# Nanobody substitutions against ribosomal protein bL27

Target, large ribosomal subunit protein bL27: MAHKKAGGSKARQKSRVAGKRLGVKVGSGQKITTGSIIIRQRGRNIAPGPGARLGRDFTIFAAREGKVAFKTKLGKKYVSVS

Starting nanobody: QVQLAESGGGLVQPGGSLRLSCSASGGISGIDLMGWYRQAPGKQRELVASISMDRSGYTNYADSVKGRFTISRDNVEKRVYLEMNNLKPEDTAVYYCNAFKNLKHYWGQGTQVTVSS

Predicted complex (target, then binder):
């Protein structure tokens, strides 16, 4: 029941899909299947690496099954599935 | 530095139930996930269940425990619980509370769960 107070005004410019909540959903070392969500984010805070894909709303999904790994390289954060 | 304290382990007969509890303290701001891993003798530590600490409360379970174990949280107190039902001998392991923060895992000291008649 996320947005029970829609503010009484029209939809907030088609705000992000109802029920979508930002945050990391799967941690390093966890197994994941193709299509599953790894992280919902507002911008490109985490980039997709091998085995992961960036969606239109910056959500990162698994592009294959495997284990999730979050990594930092030269200050850049990314997530892979291998 | 996140510190994790587990409780609730013990000896139980097959088919029995246990409830594990874990509290986080120290550096708890920014924890992304909390959950439980387990390690049986001679095996690698494996995920049991995780729950996101964001507003969604998104959960993940190992296939071997789906339908029998339930993770839940108290996001205000930064506590997580694992309800373990219909326990089987293969569930015997040390269970570790886990937090995932800043792309790193933090671990409790572990609590023994033994399922034996």
């Amino acid at each position: 029941m996320a947005h029970k107070k829609a503010g009484g005004s029209k939809a907030r410019q088609k705000s992000r899909v109802a029920g979508k909540r930002l945050g990391v959903k799967v941690g390093s070392g966890q197994k994941i299947t193709t299509g599953s969500i790894i992280i919902r984010q507002r911008g490109r805070n985490i980039a997709p690496g091998p085995g992961a894909r960036l969606g239109r709303d910056f959500t990162i999904f698994a592009a294959r099954e495997g284990k999730v790994a979050f990594k930092t390289k030269l200050g850049k954060k990314y997530v892979s599935v291998s | 530095q996140v510190q994790l304290a587990e409780s609730g382990g013990g000896l139980v007969q097959p088919g029995g139930s246990l409830r594990l509890s874990c509290s986080a303290s120290g550096g708890i701001s920014g924890i992304d996930l909390m959950g439980w891993y387990r390690q049986a003798p001679g095996k690698q530590r494996e995920l049991v269940a995780s729950i996101s600490m964001d507003r969604s409360g998104y959960t993940n379970y190992a296939d071997s425990v789906k339908g029998r174990f339930t993770i839940s949280r108290d996001n205000v107190e930064k506590r997580v619980y694992l309800e373990m039902n219909n326990l089987k001998p293969e569930d015997t392991a040390v269970y570790y509370c886990n937090a995932f923060k800043n792309l790193k895992h933090y671990w409790g000291q572990g609590t023994q769960v033994t399922v034996s008649s």

The site on the target centers on a stretch from Arg21 to Gln30, mostly loop, together with strand residues Phe70 and Lys77. In the starting design, the binder's CDR1 lies against target Val24 to Val26, CDR2 gathers around target Lys25, and CDR3 reaches target Phe70 and Lys77. Residues are numbered sequentially along each chain, without an antibody numbering scheme.

Every structure and binding outcome here comes from computation, with no experimental measurement behind it. Each variant is made from the running best and compared with it.

## Leu103 to Ile

Changing Leu103 to Ile in CDR3 makes predicted binding much weaker. Leucine rests against target Phe70 and Lys77, whereas the isoleucine variant has no reliable modelled placement. The two are equal in size and similarly hydrophobic, so the likely problem is shape: isoleucine branches next to the backbone. The starting design remains the running best.

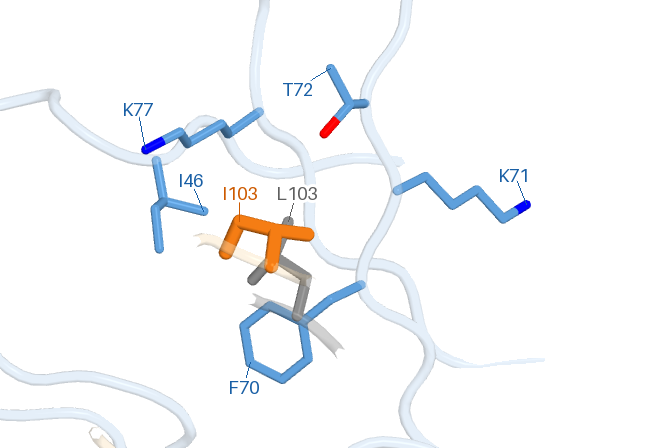
Leu103 to Ile near target Phe70 and Lys77, with the old side chain gray, the new one orange and target residues blue. Here and below, any dashes link polar atoms that lie close in one sampled model; a bond that most other predictions lack is treated as absent in the text.

## Leu103 to Phe

With Leu103 changed to Phe, predicted binding is much stronger. The ring keeps the contacts with target Phe70 and Lys77 and adds Ile46 and Lys71. A broad aromatic face plausibly covers more of this patch, where the hydrocarbon stems of the lysines also offer nonpolar surface. This variant becomes the running best.

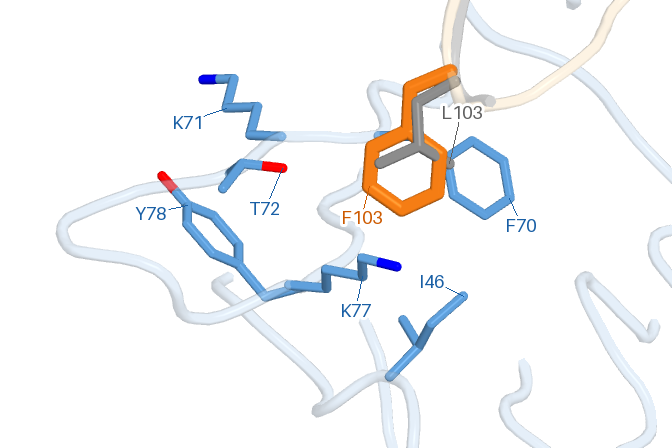
Leu103 to Phe among target Ile46, Phe70, Lys71 and Lys77.

## Met53 to Ser, Tyr58 to Thr, Asn102 to Gly and Phe103 to Trp

These substitutions, two in CDR2 and two in CDR3, are together predicted to improve binding. Trp103 still lies against target Ile46, Phe70 and Lys77, extends to Ile39, Tyr78 and Val79, and hydrogen bonds to the Lys71 backbone. Unlike phenylalanine, tryptophan has a ring NH to donate. Thr58 touches target Lys25 as tyrosine did, while positions 53 and 102 have no persistent contact before or after.

Elsewhere, binder Leu33 and Leu47 gain contact with target Gly27, and framework Tyr37 bonds to the target's Ser28 backbone. Leu33 leaves target Lys25, Phe100 leaves target Gly27, and Ser50 loses its hydrogen bond to target Gln30. Tryptophan is an appealing explanation for the gain, but its effect is not isolated. All four substitutions carry forward into the running best.

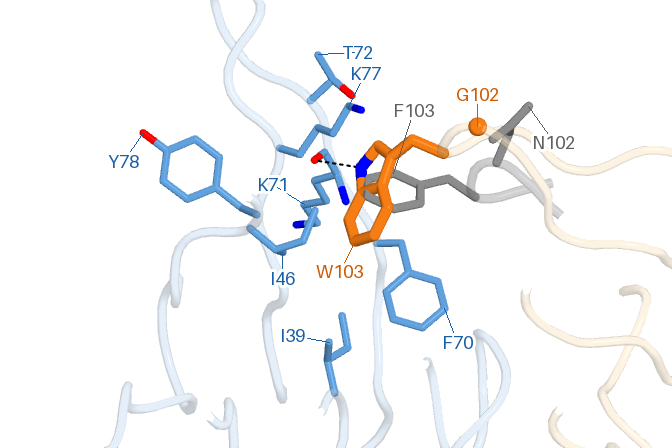
Phe103 to Trp and Asn102 to Gly, with target Ile39, Ile46, Phe70, Lys71 and Tyr78.

## Asp32 to Ile, Leu33 to Tyr, Arg55 to Glu and Trp103 to Glu

The calculation strongly disfavors this set and cannot place the binder with confidence. In the running best, CDR1 residues Asp32 and Leu33 touch target Val24, and Arg55 in CDR2 only grazes target Lys20 and Arg21. Glutamate at 103 replaces a large ring with a charge beside a largely nonpolar patch, a plausible cost, though the other changes may contribute.

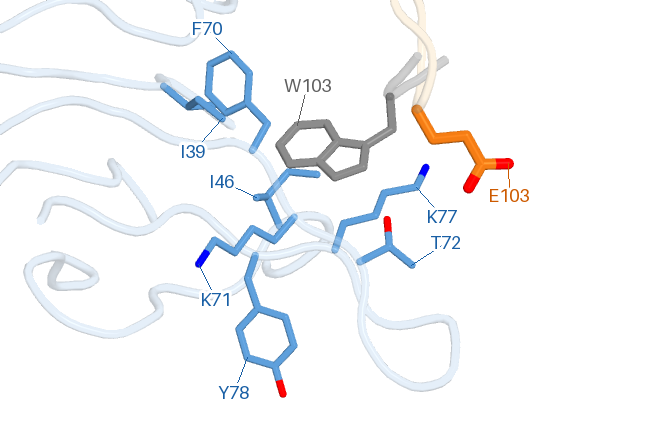
Trp103 to Glu, laid onto the earlier design's pose, near target Ile46, Phe70 and Lys77.

## Ser50 to Asp, Ser52 to Val, Asp54 to Asn and Ser56 to Thr

Rewriting these CDR2 positions gives a far poorer predicted binder, with no dependable pose. Valine lacks the hydroxyl with which Ser52 can bond to the target's Val24 backbone, and neutral asparagine cannot keep the Asp54 salt bridge to target Lys25. Ser56 also bonds to that lysine, while Ser50 has little contact. Losing several polar links at once may explain the result.

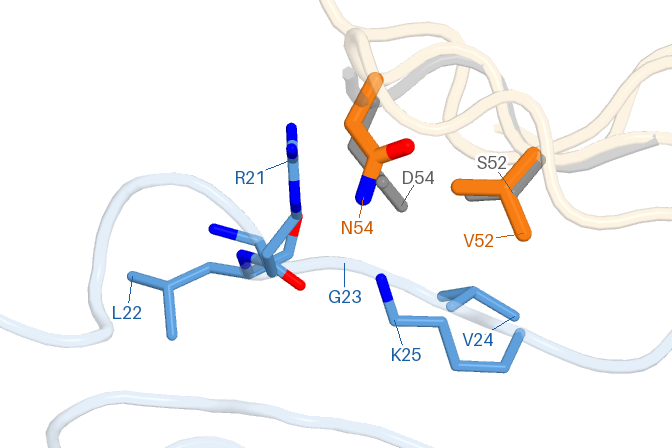
Asp54 to Asn and Ser52 to Val, laid onto the earlier design's pose, beside target Arg21 through Lys25.

## Ser56 to Ala

Ser56 to Ala, in CDR2, is computed to be unfavorable. Removing the hydroxyl removes the hydrogen bond to target Lys25, and alanine only brushes target Arg21. Neighbors loosen too: Ser52 loses its bond to the target's Val24 backbone, Asp54 its contact with target Leu22, and Thr58 its contact with Lys25. The hydroxyl seems to help seat the whole loop, and Ser56 stays.

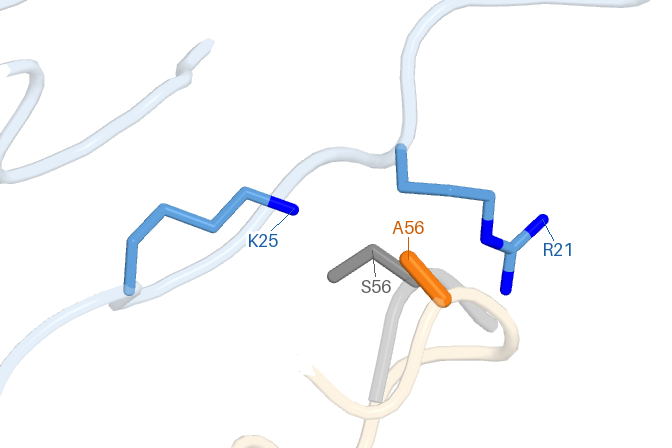
Ser56 to Ala beside target Arg21 and Lys25.

## Thr58 to Glu

Predicted binding falls sharply when Thr58 becomes Glu. Threonine lies against target Lys25, but glutamate scarcely reaches it and forms no salt bridge. An opposite charge nearby is evidently not enough in this model, although the lost contact alone does not explain so large a drop.

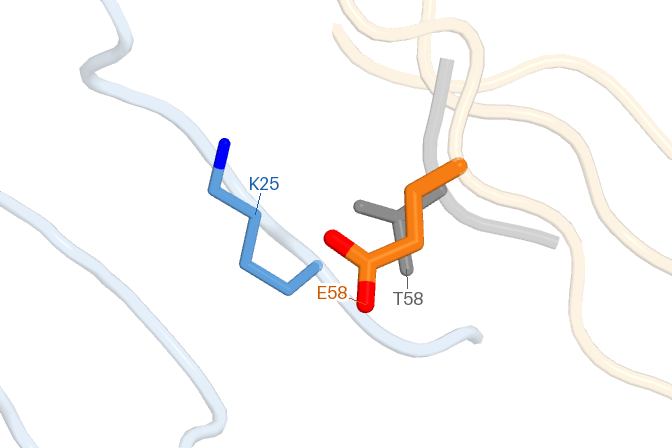
Thr58 to Glu next to target Lys25.

## Ser52 to Ala, Thr58 to Ala, Phe100 to Leu and Trp103 to Ile

This combination is predicted to impair binding severely, and the complex cannot be modelled with confidence. The alanines remove the Ser52 hydroxyl and trim the side chain touching target Lys25. In CDR3, both aromatic rings that meet target Phe70 become aliphatic. Isoleucine at 103 already fared badly alone, but here the blame cannot be divided.

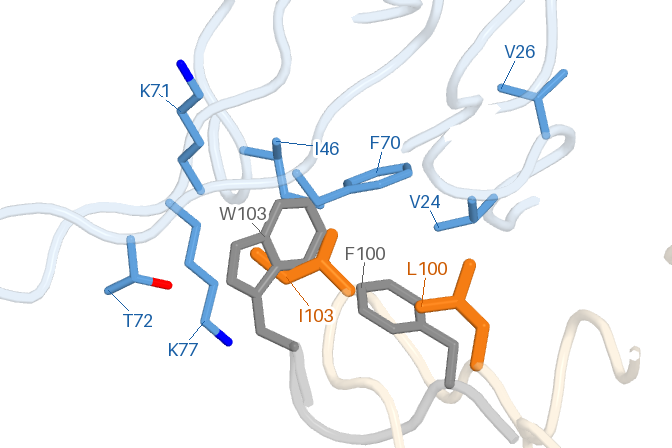
Trp103 to Ile and Phe100 to Leu, with target Val24, Ile46, Phe70 and Lys77.

## Ser50 to Gln

Ser50 to Gln yields a much poorer predicted binder whose position on the target is uncertain. The serine, at the start of CDR2, makes only glancing contact with target Val26 and Gly27, so lost contacts explain little. There may simply be no room for a longer side chain.

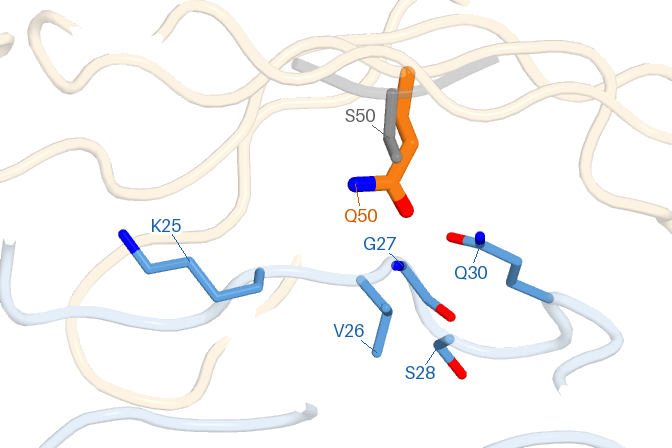
Ser50 to Gln beside target Val26, Gly27 and Gln30.

## Ser52 to Val, Thr58 to Ala, Phe100 to Leu and Trp103 to Phe

Predicted binding is far weaker for this variant, and no reliable pose emerges. Phenylalanine served well at 103 earlier, but it cannot make tryptophan's hydrogen bond to the target's Lys71 backbone. The variant also gives up the Ser52 hydroxyl, part of the side chain at 58 and the Phe100 ring, so the loss may be cumulative.

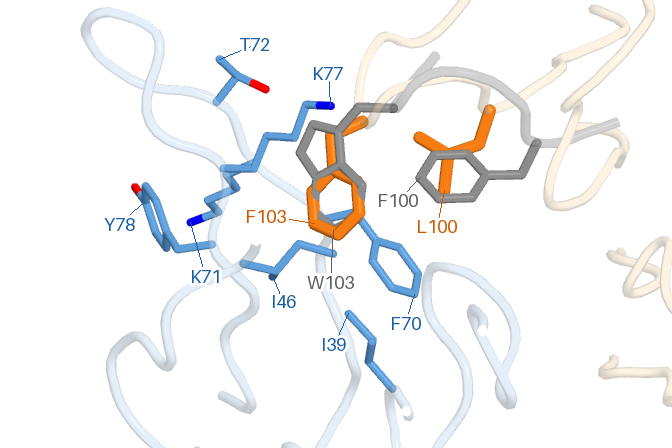
Trp103 to Phe and Phe100 to Leu, with target Ile39, Ile46, Phe70 and Lys71.

## Ile28 to Thr, Ser52 to Asn, Arg55 to Gly and Trp103 to Phe

Together these substitutions are computed to be highly unfavorable. Phe103 keeps target Ile46, Phe70 and Lys77 but loses Ile39, Tyr78, Val79 and the Lys71 hydrogen bond. Asn52 bonds to the target backbone at Lys25 instead of Val24. Gly55 gives up arginine's marginal contacts, and binder position 28 in CDR1 has no lasting contact either way.

The hydrogen bond from Ser56 to target Lys25 also disappears, as do the contacts of Asp54 with target Leu22 and Leu47 with target Gly27. Both ends of the interface thin out, and no single substitution can be held responsible.

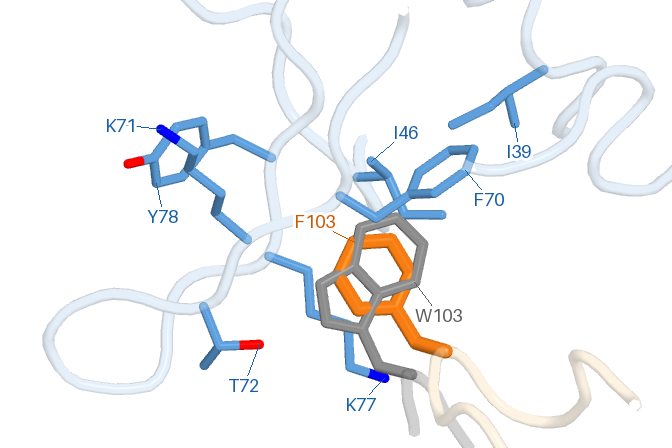
Trp103 to Phe among target Ile39, Ile46, Phe70, Lys71 and Tyr78.

## Leu33 to Arg, Asp54 to Tyr, Phe100 to Arg and His105 to Asn

These changes across all three CDRs are heavily disfavored by the calculation, leaving the binder without a trustworthy placement. Arginines replace nonpolar residues facing target Val24, Val26 and Phe70, adding positive charge against a lysine-rich target. Tyr54 cannot form the salt bridge to target Lys25. His105 has only faint contacts to lose, with target Ser28 and Phe70.

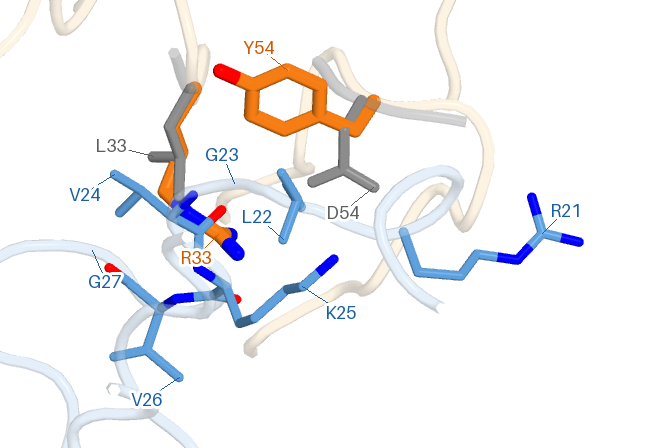
Asp54 to Tyr and Leu33 to Arg, laid onto the earlier design's pose, along target Arg21 through Gly27.

## Thr58 to Ser

Thr58 to Ser makes predicted binding weaker. Serine keeps the hydroxyl but lacks the methyl group, and it hardly touches target Lys25. Tyrosine and threonine both lie against that lysine while serine and glutamate do not, which suggests that position 58 supplies nonpolar contact. Threonine is retained.

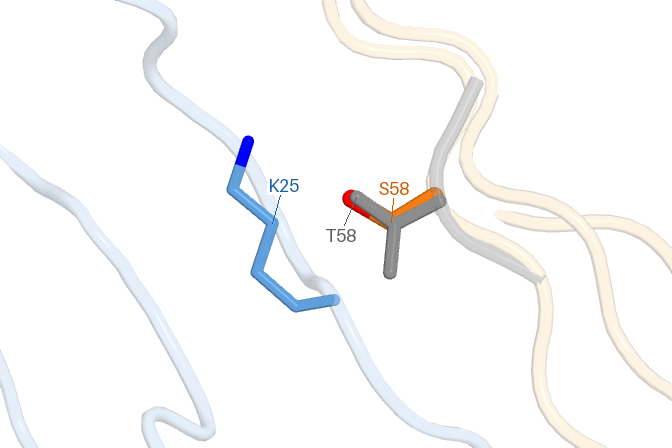
Thr58 to Ser next to target Lys25.

## Leu33 to Gly

Replacing Leu33 with Gly in CDR1 is predicted to impair binding greatly, and the modelled pose becomes unreliable. Leucine covers target Val24, Val26 and Gly27. Glycine removes that hydrophobic surface and may also make the binder's backbone more flexible.

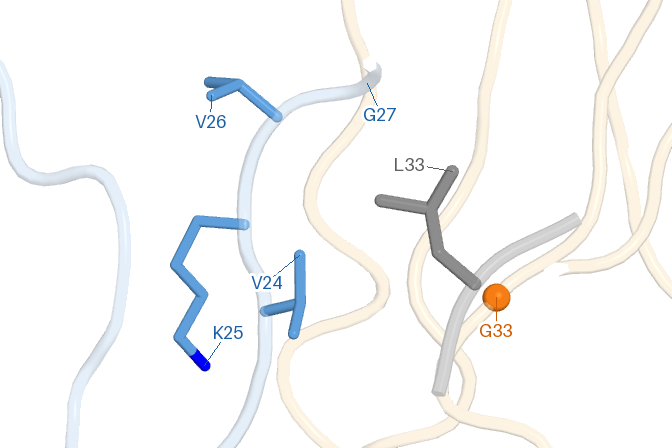
Leu33 to Gly, laid onto the earlier design's pose, facing target Val24, Val26 and Gly27.

## Asp32 to Trp, Leu33 to Ile, Ser50 to Tyr and Trp103 to Ile

The result is a far poorer predicted binder with no well-defined pose. Trp32 and Tyr50 put large rings where small residues border target Val24 and Val26, and Ile33 reshapes the contact with those valines. Crowding is possible, and isoleucine at 103 is again a suspect, but the effects are not separated.

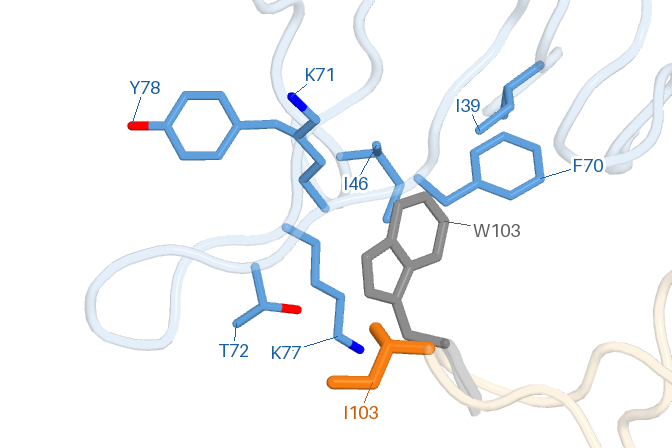
Trp103 to Ile, laid onto the earlier design's pose, near target Ile39, Ile46, Phe70 and Lys77.

## Ser52 to Asp, Ser56 to Lys, Thr58 to Glu and Phe100 to Leu

This set is computed to be very unfavorable, and its placement is unresolved. Three small hydroxyl residues around target Val24 and Lys25 become charged, with Lys56 likely to repel the lysine that serine bonds to. Leu100 removes a ring from beside target Phe70. Glu58 alone was already very costly, so little can be concluded about the others.

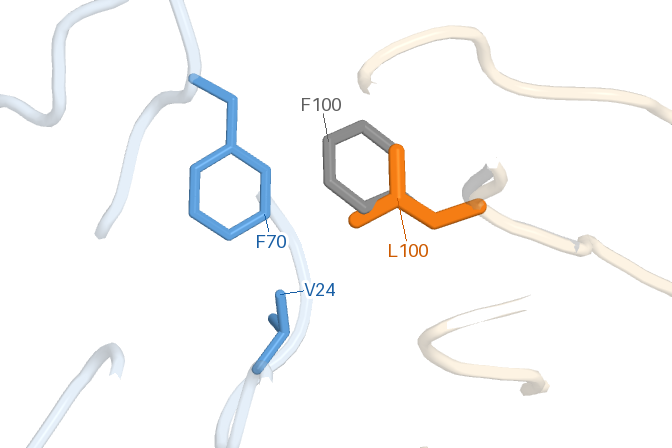
Phe100 to Leu, laid onto the earlier design's pose, with target Val24 and Phe70.

## Leu33 to Ile, Asp54 to Pro, Arg55 to Leu and Phe100 to Tyr

Predicted binding is much weaker with these substitutions, and the binder finds no convincing position. Proline removes the Asp54 salt bridge to target Lys25 and restricts the CDR2 backbone, while Leu55 replaces a peripheral charge. Ile33 and Tyr100 are milder chemical changes, but they alter residues touching target Val24 and Phe70, respectively, and cannot be assumed harmless.

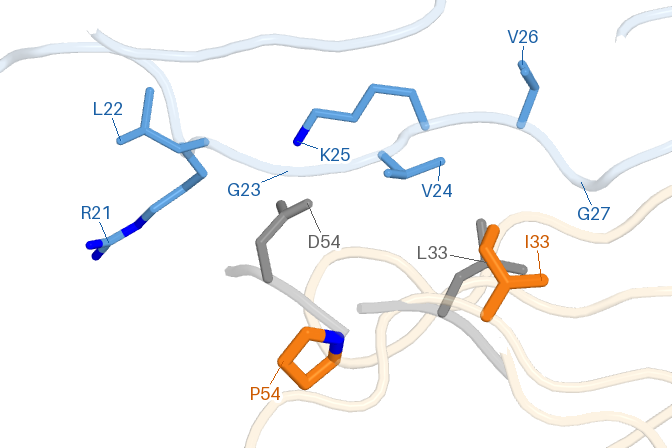
Leu33 to Ile and Asp54 to Pro, laid onto the earlier design's pose, along target Arg21 through Gly27.

## The final design and what the target favors

The best design overall carries Met53 to Ser, Tyr58 to Thr, Asn102 to Gly and Leu103 to Trp, the last by way of Phe. Its predicted binding is much stronger than that of the starting nanobody, and its interface is modelled with confidence.

Final nanobody: QVQLAESGGGLVQPGGSLRLSCSASGGISGIDLMGWYRQAPGKQRELVASISSDRSGTTNYADSVKGRFTISRDNVEKRVYLEMNNLKPEDTAVYYCNAFKGWKHYWGQGTQVTVSS

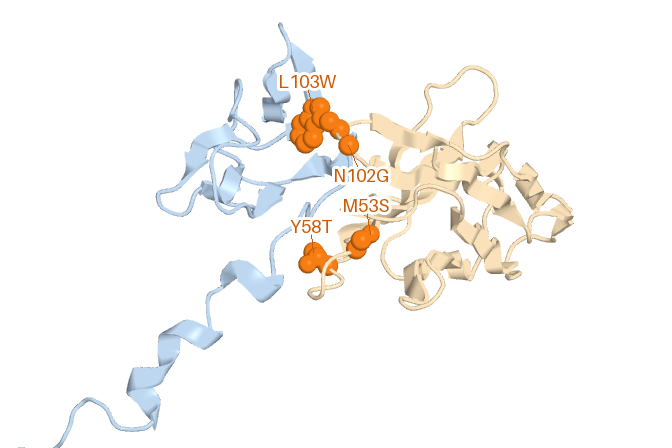
The final complex, with the target pale blue, the binder pale orange and side chains that differ from the start as orange spheres.

The predictions favor a large aromatic residue at binder position 103, against target Ile46, Phe70 and Lys77. Phenylalanine clearly outperforms leucine there, and tryptophan, present in the best design, reaches farther and bonds to the target's Lys71 backbone. They also favor hydrophobic Leu33 over target Val24, Val26 and Gly27, the Ser56 hydroxyl at target Lys25, and Thr58 lying against that lysine.

The best design also uses the Asp54 salt bridge to target Lys25, the Ser52 bond to the target's Val24 backbone and the Phe100 ring on target Phe70, though these were changed only in groups. Framework residues Tyr37, Leu47, Asn60 and Tyr61, never varied, hold the target between Lys25 and Gln30.

The calculations argue against isoleucine at 103, glycine at 33, alanine at 56, serine or glutamate at 58, and a longer side chain such as glutamine at 50. Despite the target's many positive charges, no variant that introduces an acidic residue is favored, so close fit and well-placed hydrogen bonds appear to be the better guide to predicted binding.